# Design review: a minibinder against an archaeal dehydrogenase domain

The starting design is a 93-residue minibinder that lays its third strand alongside a target strand, with its helix and later strands meeting the surfaces on either side. The target is an archaeal 3-hydroxyacyl-CoA dehydrogenase NAD binding domain-containing protein.

Target sequence: MRLAVIGAGEMGHGIAELAALHGHEVRMRDIKQEFLDRGMERIRWSLGKLVEKNQIRPDQMQEAFDRIHTTLDLAEACRNAWPS

Starting binder: SNISIKIAKDEDGNILIGIKDNDTGEKMLFIFTNDESSSDFEVSLEEDDDSYTLRIRDNGQEVTFVFPRDAKIKIESTNEDVATLALAAIANA

Folding the sequences together gives this model.
């Protein structure tokens, strides 16, 4: 399944992380790069905690993180073509 | 056409759009969160003879979805938040 998440706030990056952990490709969009960077940092921290708790392996963390792609463009986030 | 579309809006203004192609089984999920910088979405659904047109605007940007007039569309307001609906869809995919 392919997901577009509009908003990288608390709800948005949480949904993106879970979808990526389930093996789904995710585009996450916000209006400022700073918000996307903060959202991705919180996702990395959260995935790191799951590794520390032995709930996922380090390779699973990297795979999940790599499924999340950020953009500032609403139409790009909502396009049906990922990762093409 | 063999397309199913679900549009759900919760009390906080979050929106979930699910699209399924029933012939291929392909699914797409769009989650619009109404928080921080992505608040105040404007959503319109227009119907004409040939199609439904869904427009979503946010902070001067717009995306448009056009569906065949015979698509199966389910529009609902829900007491269950969009995050919960999204998590369920993710887990069941």
């Amino acid at each position: 399944m392919r997901l577009a998440v509009i908003g990288a706030g608390e709800m948005g990056h949480g949904i993106a992380e879970l979808a990526a952990l389930h093996g789904h490709e995710v585009r996450m969009r916000d209006i400022k790069q700073e918000f996307l960077d903060r959202g991705m940092e919180r996702i990395r921290w959260s995935l790191g905690k799951l590794v520390e708790k032995n709930q996922i392996r380090p390779d699973q963390m990297q795979e999940a993180f790599d499924r999340i792609h950020t953009t500032l463009d609403l139409a790009e986030a909502c396009r049906n073509a990922w990762p093409s | 056409s063999n397309i199913s579309i679900k549009i759900a809006k919760d009390e906080d203004g979050n929106i979930l759009i699910g699209i399924k192609d029933n012939d291929t089984g392909e699914k797409m999920l769009f989650i619009f969160t109404n928080d921080e910088s992505s608040s105040d979405f404007e959503v319109s659904l227009e119907e004409d003879d040939d199609s439904y047109t869904l427009r979503i605007r946010d902070n001067g940007q717009e995306v448009t979805f056009v569906f065949p007039r015979d698509a199966k569309i389910k529009i609902e307001s829900t007491n269950e938040d969009v995050a919960t609906l999204a998590l369920a869809a993710i887990a069941n995919a």

Binder Leu29, Ile31 and Thr33 form backbone hydrogen bonds with target Arg2, Ala4 and Ile6. All structures and outcomes here are computed, and none has been tested experimentally. Each design mutates the incumbent, the best binder so far.

## Tyr36 and Leu90

Tyrosine in place of Glu36 and leucine in place of Ile90 are predicted to diminish binding. Tyr36 reaches target Gly7 and Phe35, but Leu90, on the helix, loses target Leu3, Leu18 and His22 while gaining Met1. Isoleucine's shape may fit this largely nonpolar patch better.

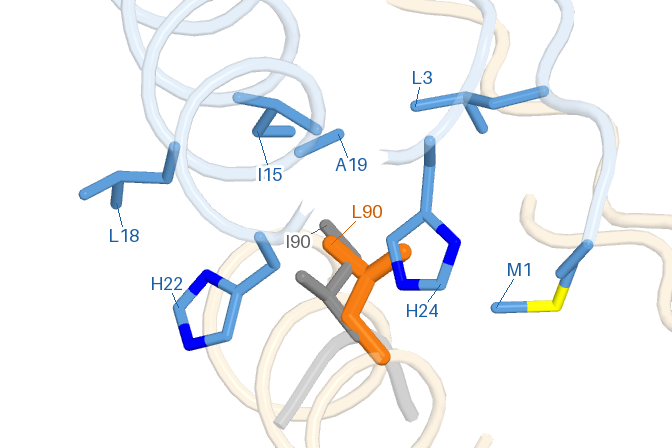
Leucine (orange) in place of Ile90 (gray), with target residues in blue, including Leu3, Leu18 and His22. Only one of the repeated predictions is pictured each time, with dashes for its possible hydrogen bonds; the text counts only contacts that most of the models share.

## Val29 and Gly86

Valine in place of Leu29, with glycine in place of Ala86, is predicted to diminish binding sharply. Val29 keeps the strand's contacts, whereas Gly86 loses target Ile15. Glycine may also destabilize the helix.

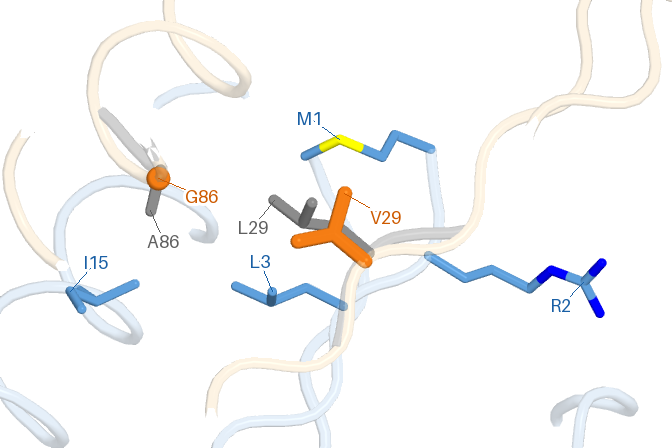
Valine and glycine in place of Leu29 and Ala86, near target Leu3 and Ile15.

## Ile27 and Ile29

Isoleucine in place of both Lys27 and Leu29 diminishes predicted binding. These strand positions keep their partners, and Ile27 adds a backbone hydrogen bond to target Arg2. The cost may lie elsewhere, since the helix loses contacts with target Met11 and His24.

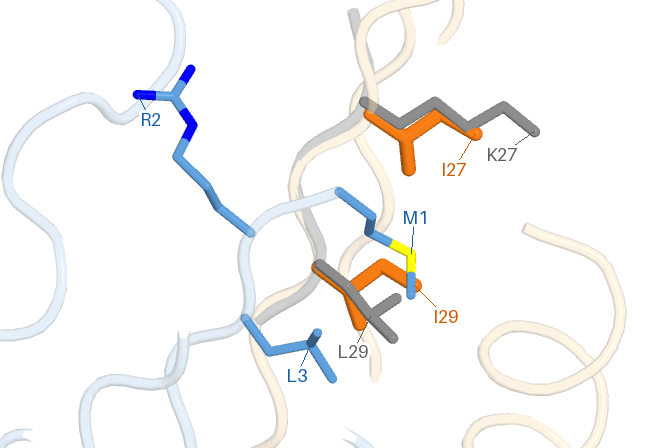
Isoleucines in place of Lys27 and Leu29, beside target Met1, Arg2 and Leu3.

## Asn58 and Leu61

Asparagine in place of Asp58 and leucine in place of Gln61 are predicted to diminish binding greatly, leaving no reliable placement. In the incumbent's fifth and sixth strands, Asp58 forms a salt bridge with target Arg29, and Gln61 hydrogen-bonds to the backbone of target Leu72 and Leu74. Asparagine lacks the charge, and leucine the polar group.

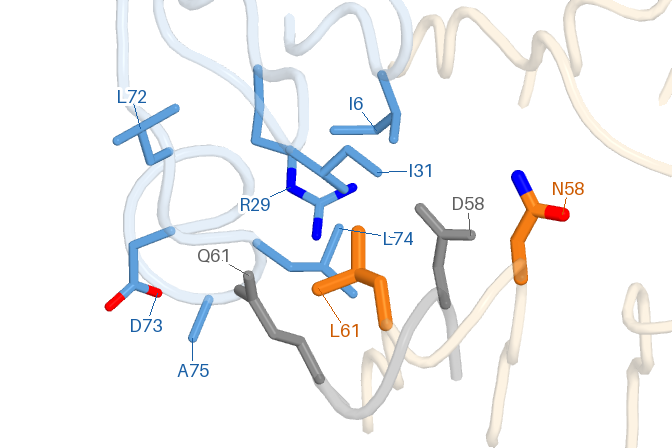
Asparagine and leucine in place of Asp58 and Gln61, overlaid on the incumbent's pose near target Arg29, Leu72 and Leu74.

## Tyr32 and Pro35

With tyrosine in place of Phe32 and proline in place of Asp35, predicted binding diminishes steeply and the pose becomes uncertain. Phe32 rests against target Ile6 and Cys78, while Asp35 only grazes target Gly9 and Glu10. Burying a hydroxyl or stiffening the loop could be responsible.

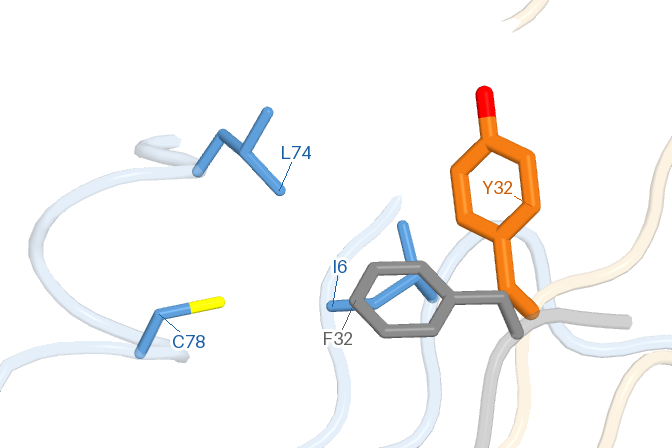
Tyrosine in place of Phe32, near target Ile6, Leu74 and Cys78.

## Gln28 and Tyr65

Glutamine in place of Met28 and tyrosine in place of Phe65 leave predicted binding about level. These strand residues add hydrogen bonds to the backbone of target Arg79 and Cys78, respectively, perhaps offset by binder Glu26 losing its salt bridge to target Arg2. Neither mutation is kept.

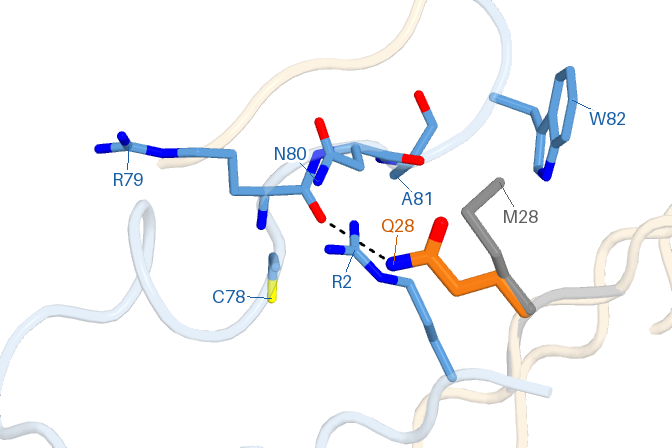
Glutamine in place of Met28, near target Arg79 and Asn80.

## Tyr29 and Gln36

Tyrosine in place of Leu29 and glutamine in place of Glu36 are predicted to diminish binding. Tyr29 retains the strand pairing but loses target Leu3, suggesting that the ring fits poorly. In the loop, Gln36 scarcely reaches target Arg38.

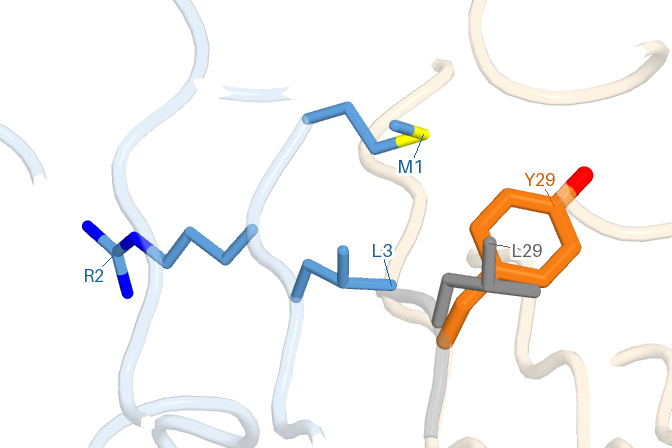
Tyrosine in place of Leu29, beside target Met1, Arg2 and Leu3.

## Met30 and Ala87

Methionine in place of Phe30 and alanine in place of Leu87 are predicted to boost binding, and this design becomes the incumbent. Met30 keeps target Ala4 and Cys78, while Ala87 largely releases target Leu18. Binder Met28, Ile56 and Val63 gain target Trp82, Leu74 and Arg79, respectively. Reduced bulk may let the sheet settle closer, though neither mutation is tested alone.

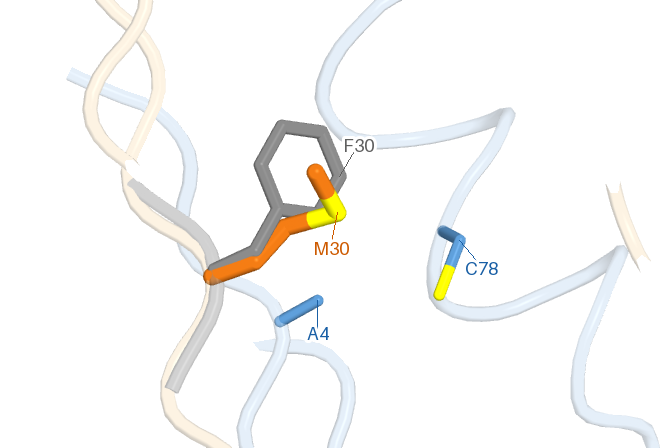
Methionine in place of Phe30, with target Ala4 and Cys78.

## Trp19 and Val27

Tryptophan in place of Ile19, with valine in place of Lys27, greatly diminishes predicted binding. On the second strand, Trp19 keeps target Trp82 and adds Pro83, while Val27 gains a backbone hydrogen bond to target Arg2. These gains do not explain the decline.

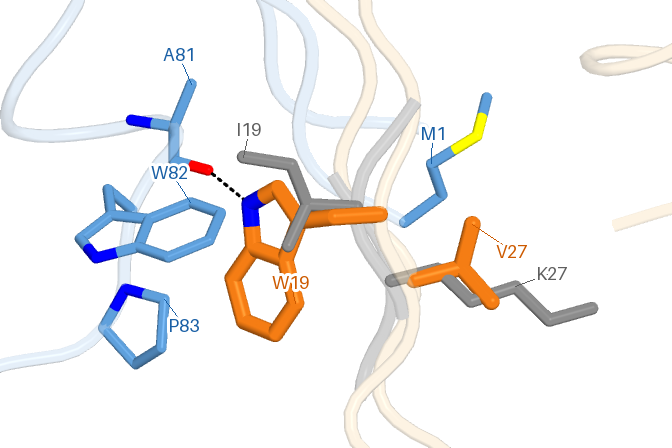
Tryptophan and valine in place of Ile19 and Lys27, near target Met1, Trp82 and Pro83.

## Gln14 and Pro89

Glutamine in place of Asn14 and proline in place of Ala89 are predicted to diminish binding severely. Gln14 loosens the second strand's contact with target Met11, and Pro89 loses a marginal one with target Met1. Proline plausibly distorts the helix, where Ala83 also loses target Met11.

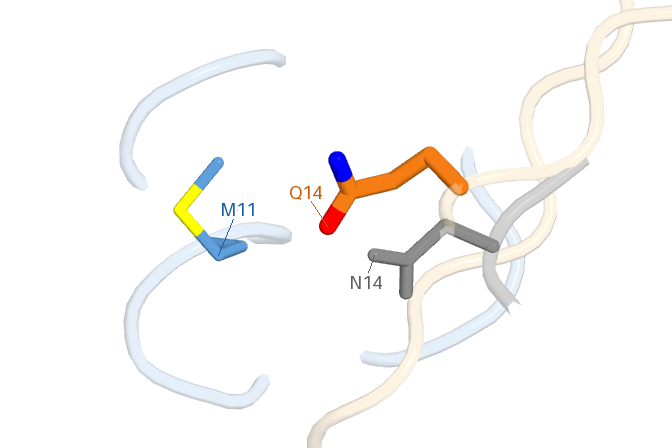
Glutamine in place of Asn14, beside target Met11.

## Val38 and Ser93

Predicted binding holds steady with valine in place of Ser38 and serine in place of Ala93. Val38 firms up a faint contact with target Ile6, and Ser93 adds a hydrogen bond to target His24. These loop contacts seem to add little, and the incumbent stays.

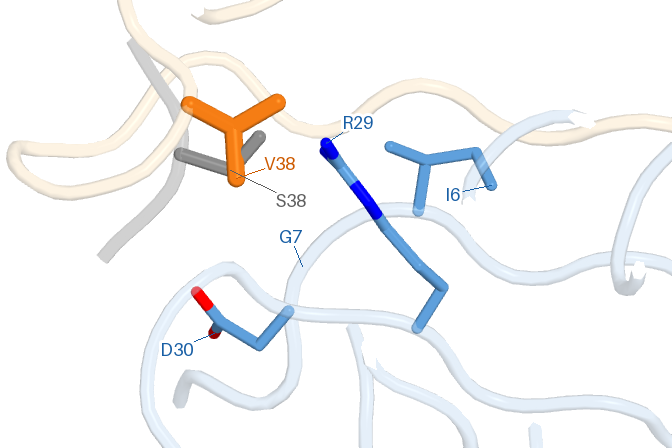
Valine in place of Ser38, near target Ile6, Gly7 and Asp30.

## Tyr28 and Ser31

Tyrosine in place of Met28 and serine in place of Ile31 boost predicted binding, and both are carried forward. Tyr28 keeps target Ala81 and Trp82 and adds Arg2 and Pro83. Ser31 gives up target Ile15 but preserves the strand pairing. The ring's broader coverage may outweigh that loss, although the two effects are not separated.

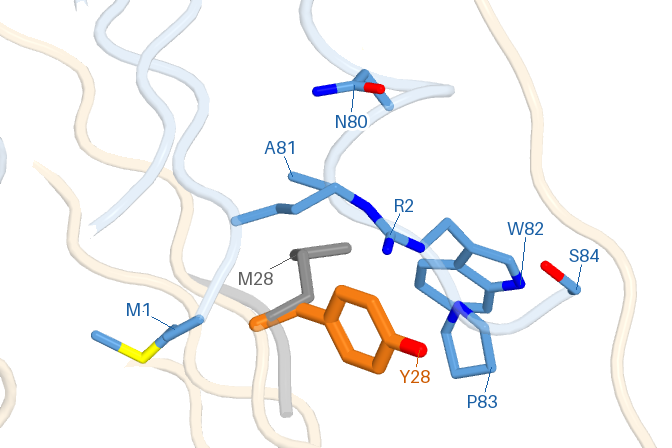
Tyrosine in place of Met28, among target Arg2, Ala81, Trp82 and Pro83.

## Glu28 and Glu35

Glutamate in place of both Tyr28 and Asp35 is predicted to diminish binding. Glu28 only skims target Arg2 and Trp82, which the ring covers. Glu35 still hydrogen-bonds to the backbone of target Met11, so lost packing at position 28 seems the likelier cause.

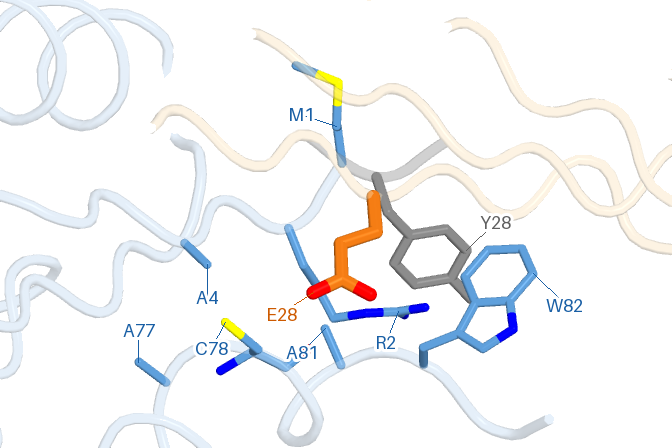
Glutamate in place of Tyr28, near target Arg2, Ala81 and Trp82.

## Ile61 and Leu62

Isoleucine in place of Gln61 and leucine in place of Glu62 sharply diminish predicted binding, and no dependable pose emerges. Glu62 hardly meets target Leu74, whereas Gln61 makes side-chain hydrogen bonds that isoleucine cannot. Both designs lacking Gln61 fare badly, suggesting an anchor, though each carries another mutation.

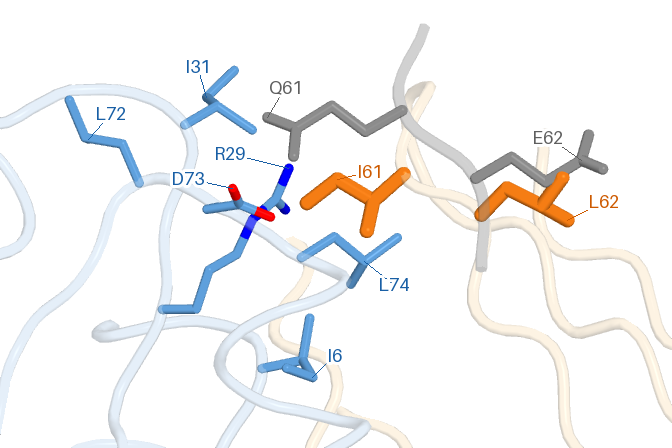
Isoleucine and leucine in place of Gln61 and Glu62, overlaid on the incumbent's pose near target Leu72 and Leu74.

## Ala62 and Ile65

Alanine in place of Glu62 and isoleucine in place of Phe65 are predicted to diminish binding greatly, with the placement unresolved. The incumbent's Phe65 spans target Cys78, Arg79 and Trp82, which isoleucine may be too short to cover. Losing Glu62 could also matter, despite its slight contact.

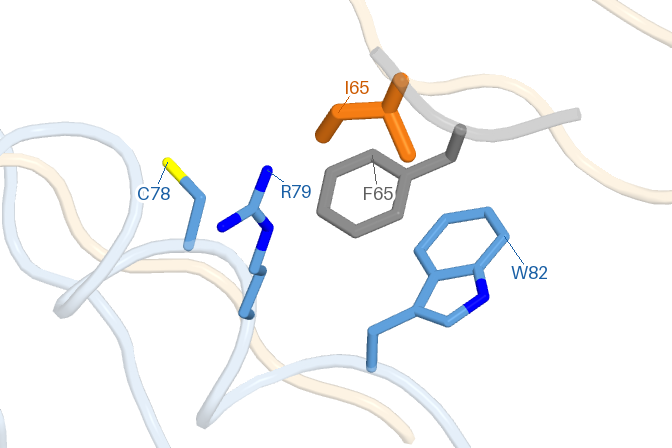
Isoleucine in place of Phe65, overlaid on the incumbent's pose near target Cys78, Arg79 and Trp82.

## Val32 and Lys37

With valine in place of Phe32 and lysine in place of Ser37, predicted binding diminishes. The smaller Val32 keeps target Ile6 but misses Cys78, and Lys37 forfeits the loop's hydrogen bond to target Asp30. Either loss could account for the result.

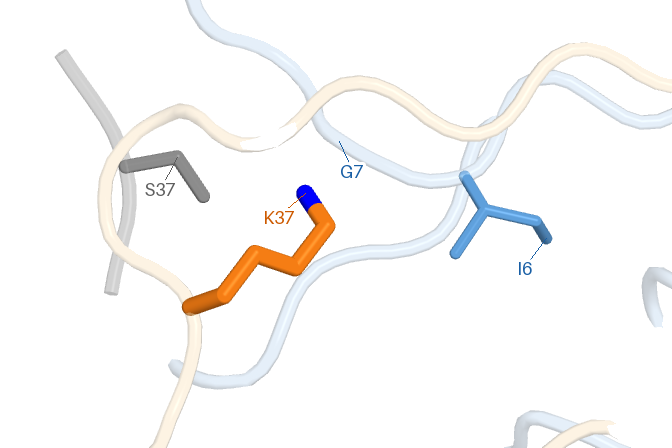
Lysine in place of Ser37, with the incumbent overlaid on the new pose near target Ile6 and Gly7.

## Asn28 and Met29

Asparagine in place of Tyr28 and methionine in place of Leu29 leave predicted binding essentially unchanged. Asn28 trades packing against target Trp82 and Pro83 for hydrogen bonds to the backbone of target Arg2 and Ala81, which may compensate. Met29 keeps target Leu3 but loses Met1. The incumbent stands.

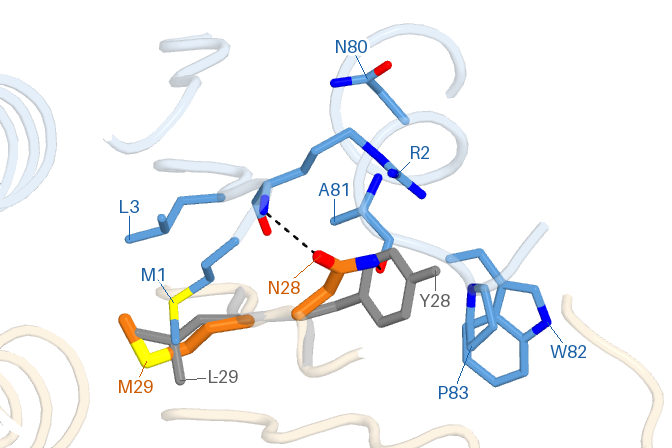
Asparagine and methionine in place of Tyr28 and Leu29, near target Arg2, Leu3 and Ala81.

## Phe31 and Met65

Phenylalanine in place of Ser31 and methionine in place of Phe65 are predicted to diminish binding. Phe31 gains target Met11 and Ile15, but Met65 loses target Arg79, and binder Phe32 and Val63 both lose target Cys78. Looser packing along that target helix may outweigh the gain.

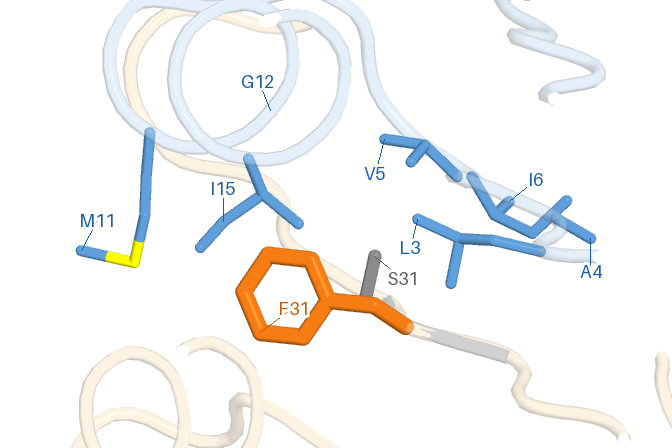
Phenylalanine in place of Ser31, near target Met11 and Ile15.

## Phe30 and Asp63

Phenylalanine in place of Met30, with aspartate in place of Val63, diminishes predicted binding. The restored ring adds target Trp82, while Asp63 loses target Leu74 and Cys78. A carboxylate probably suits this nonpolar patch poorly, though the ring's bulk may contribute.

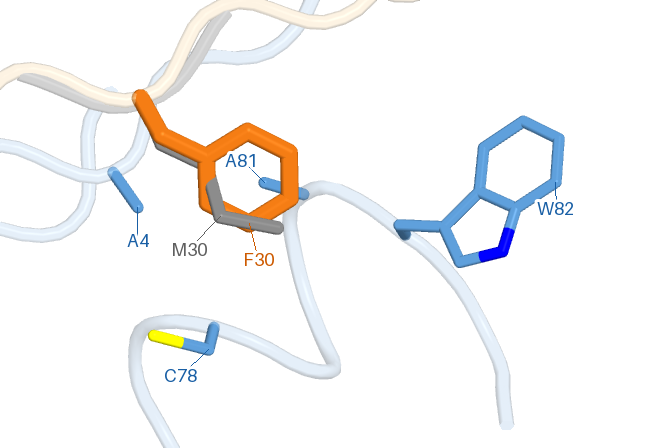
Phenylalanine in place of Met30, near target Ala4, Cys78 and Trp82.

## The final design: Tyr28, Met30, Ser31 and Ala87

The best design carries tyrosine in place of Met28, methionine in place of Phe30, serine in place of Ile31 and alanine in place of Leu87. Together they are predicted to boost binding greatly over the start, with a confidently modelled interface.

Final binder: SNISIKIAKDEDGNILIGIKDNDTGEKYLMSFTNDESSSDFEVSLEEDDDSYTLRIRDNGQEVTFVFPRDAKIKIESTNEDVATLAAAAIANA

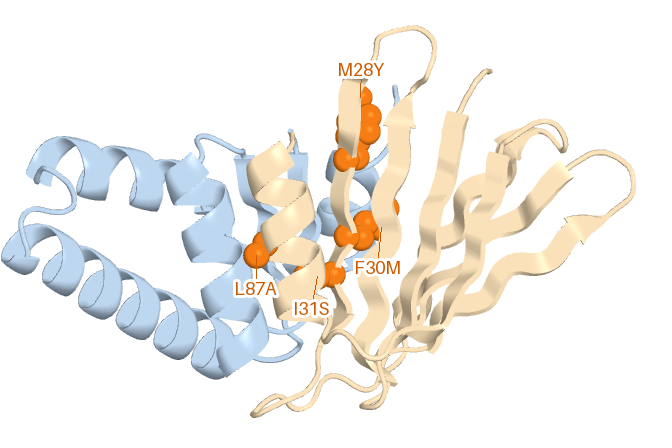
The final complex, with the target pale blue, the binder pale orange and the mutated side chains as orange spheres.

## What this target wants

The predictions favor a strand whose positions 29, 31 and 33 pair with the backbone of target Arg2, Ala4 and Ile6. Around it, they favor nonpolar packing: binder Met30, Phe32, Val63 and Phe65 against target Cys78, Leu29 against target Leu3, and Ala86 and Ile90 against the target helix bearing Ile15 and Leu18. Small side chains suffice at binder positions 31 and 87. Position 28 accepts a broad ring or a neutral amide that reaches the target backbone.

The favored polar contacts join binder Gln61 to the backbone of target Leu72 and Leu74, Asp58 to target Arg29, and Ser37 to target Asp30.

The predictions disfavor acids at binder positions 28 and 63, large rings at 19 and 29, glycine or proline in the helix, and nonpolar replacements for Gln61 or Glu62. Because the mutations all come in pairs, each single-position preference remains an inference.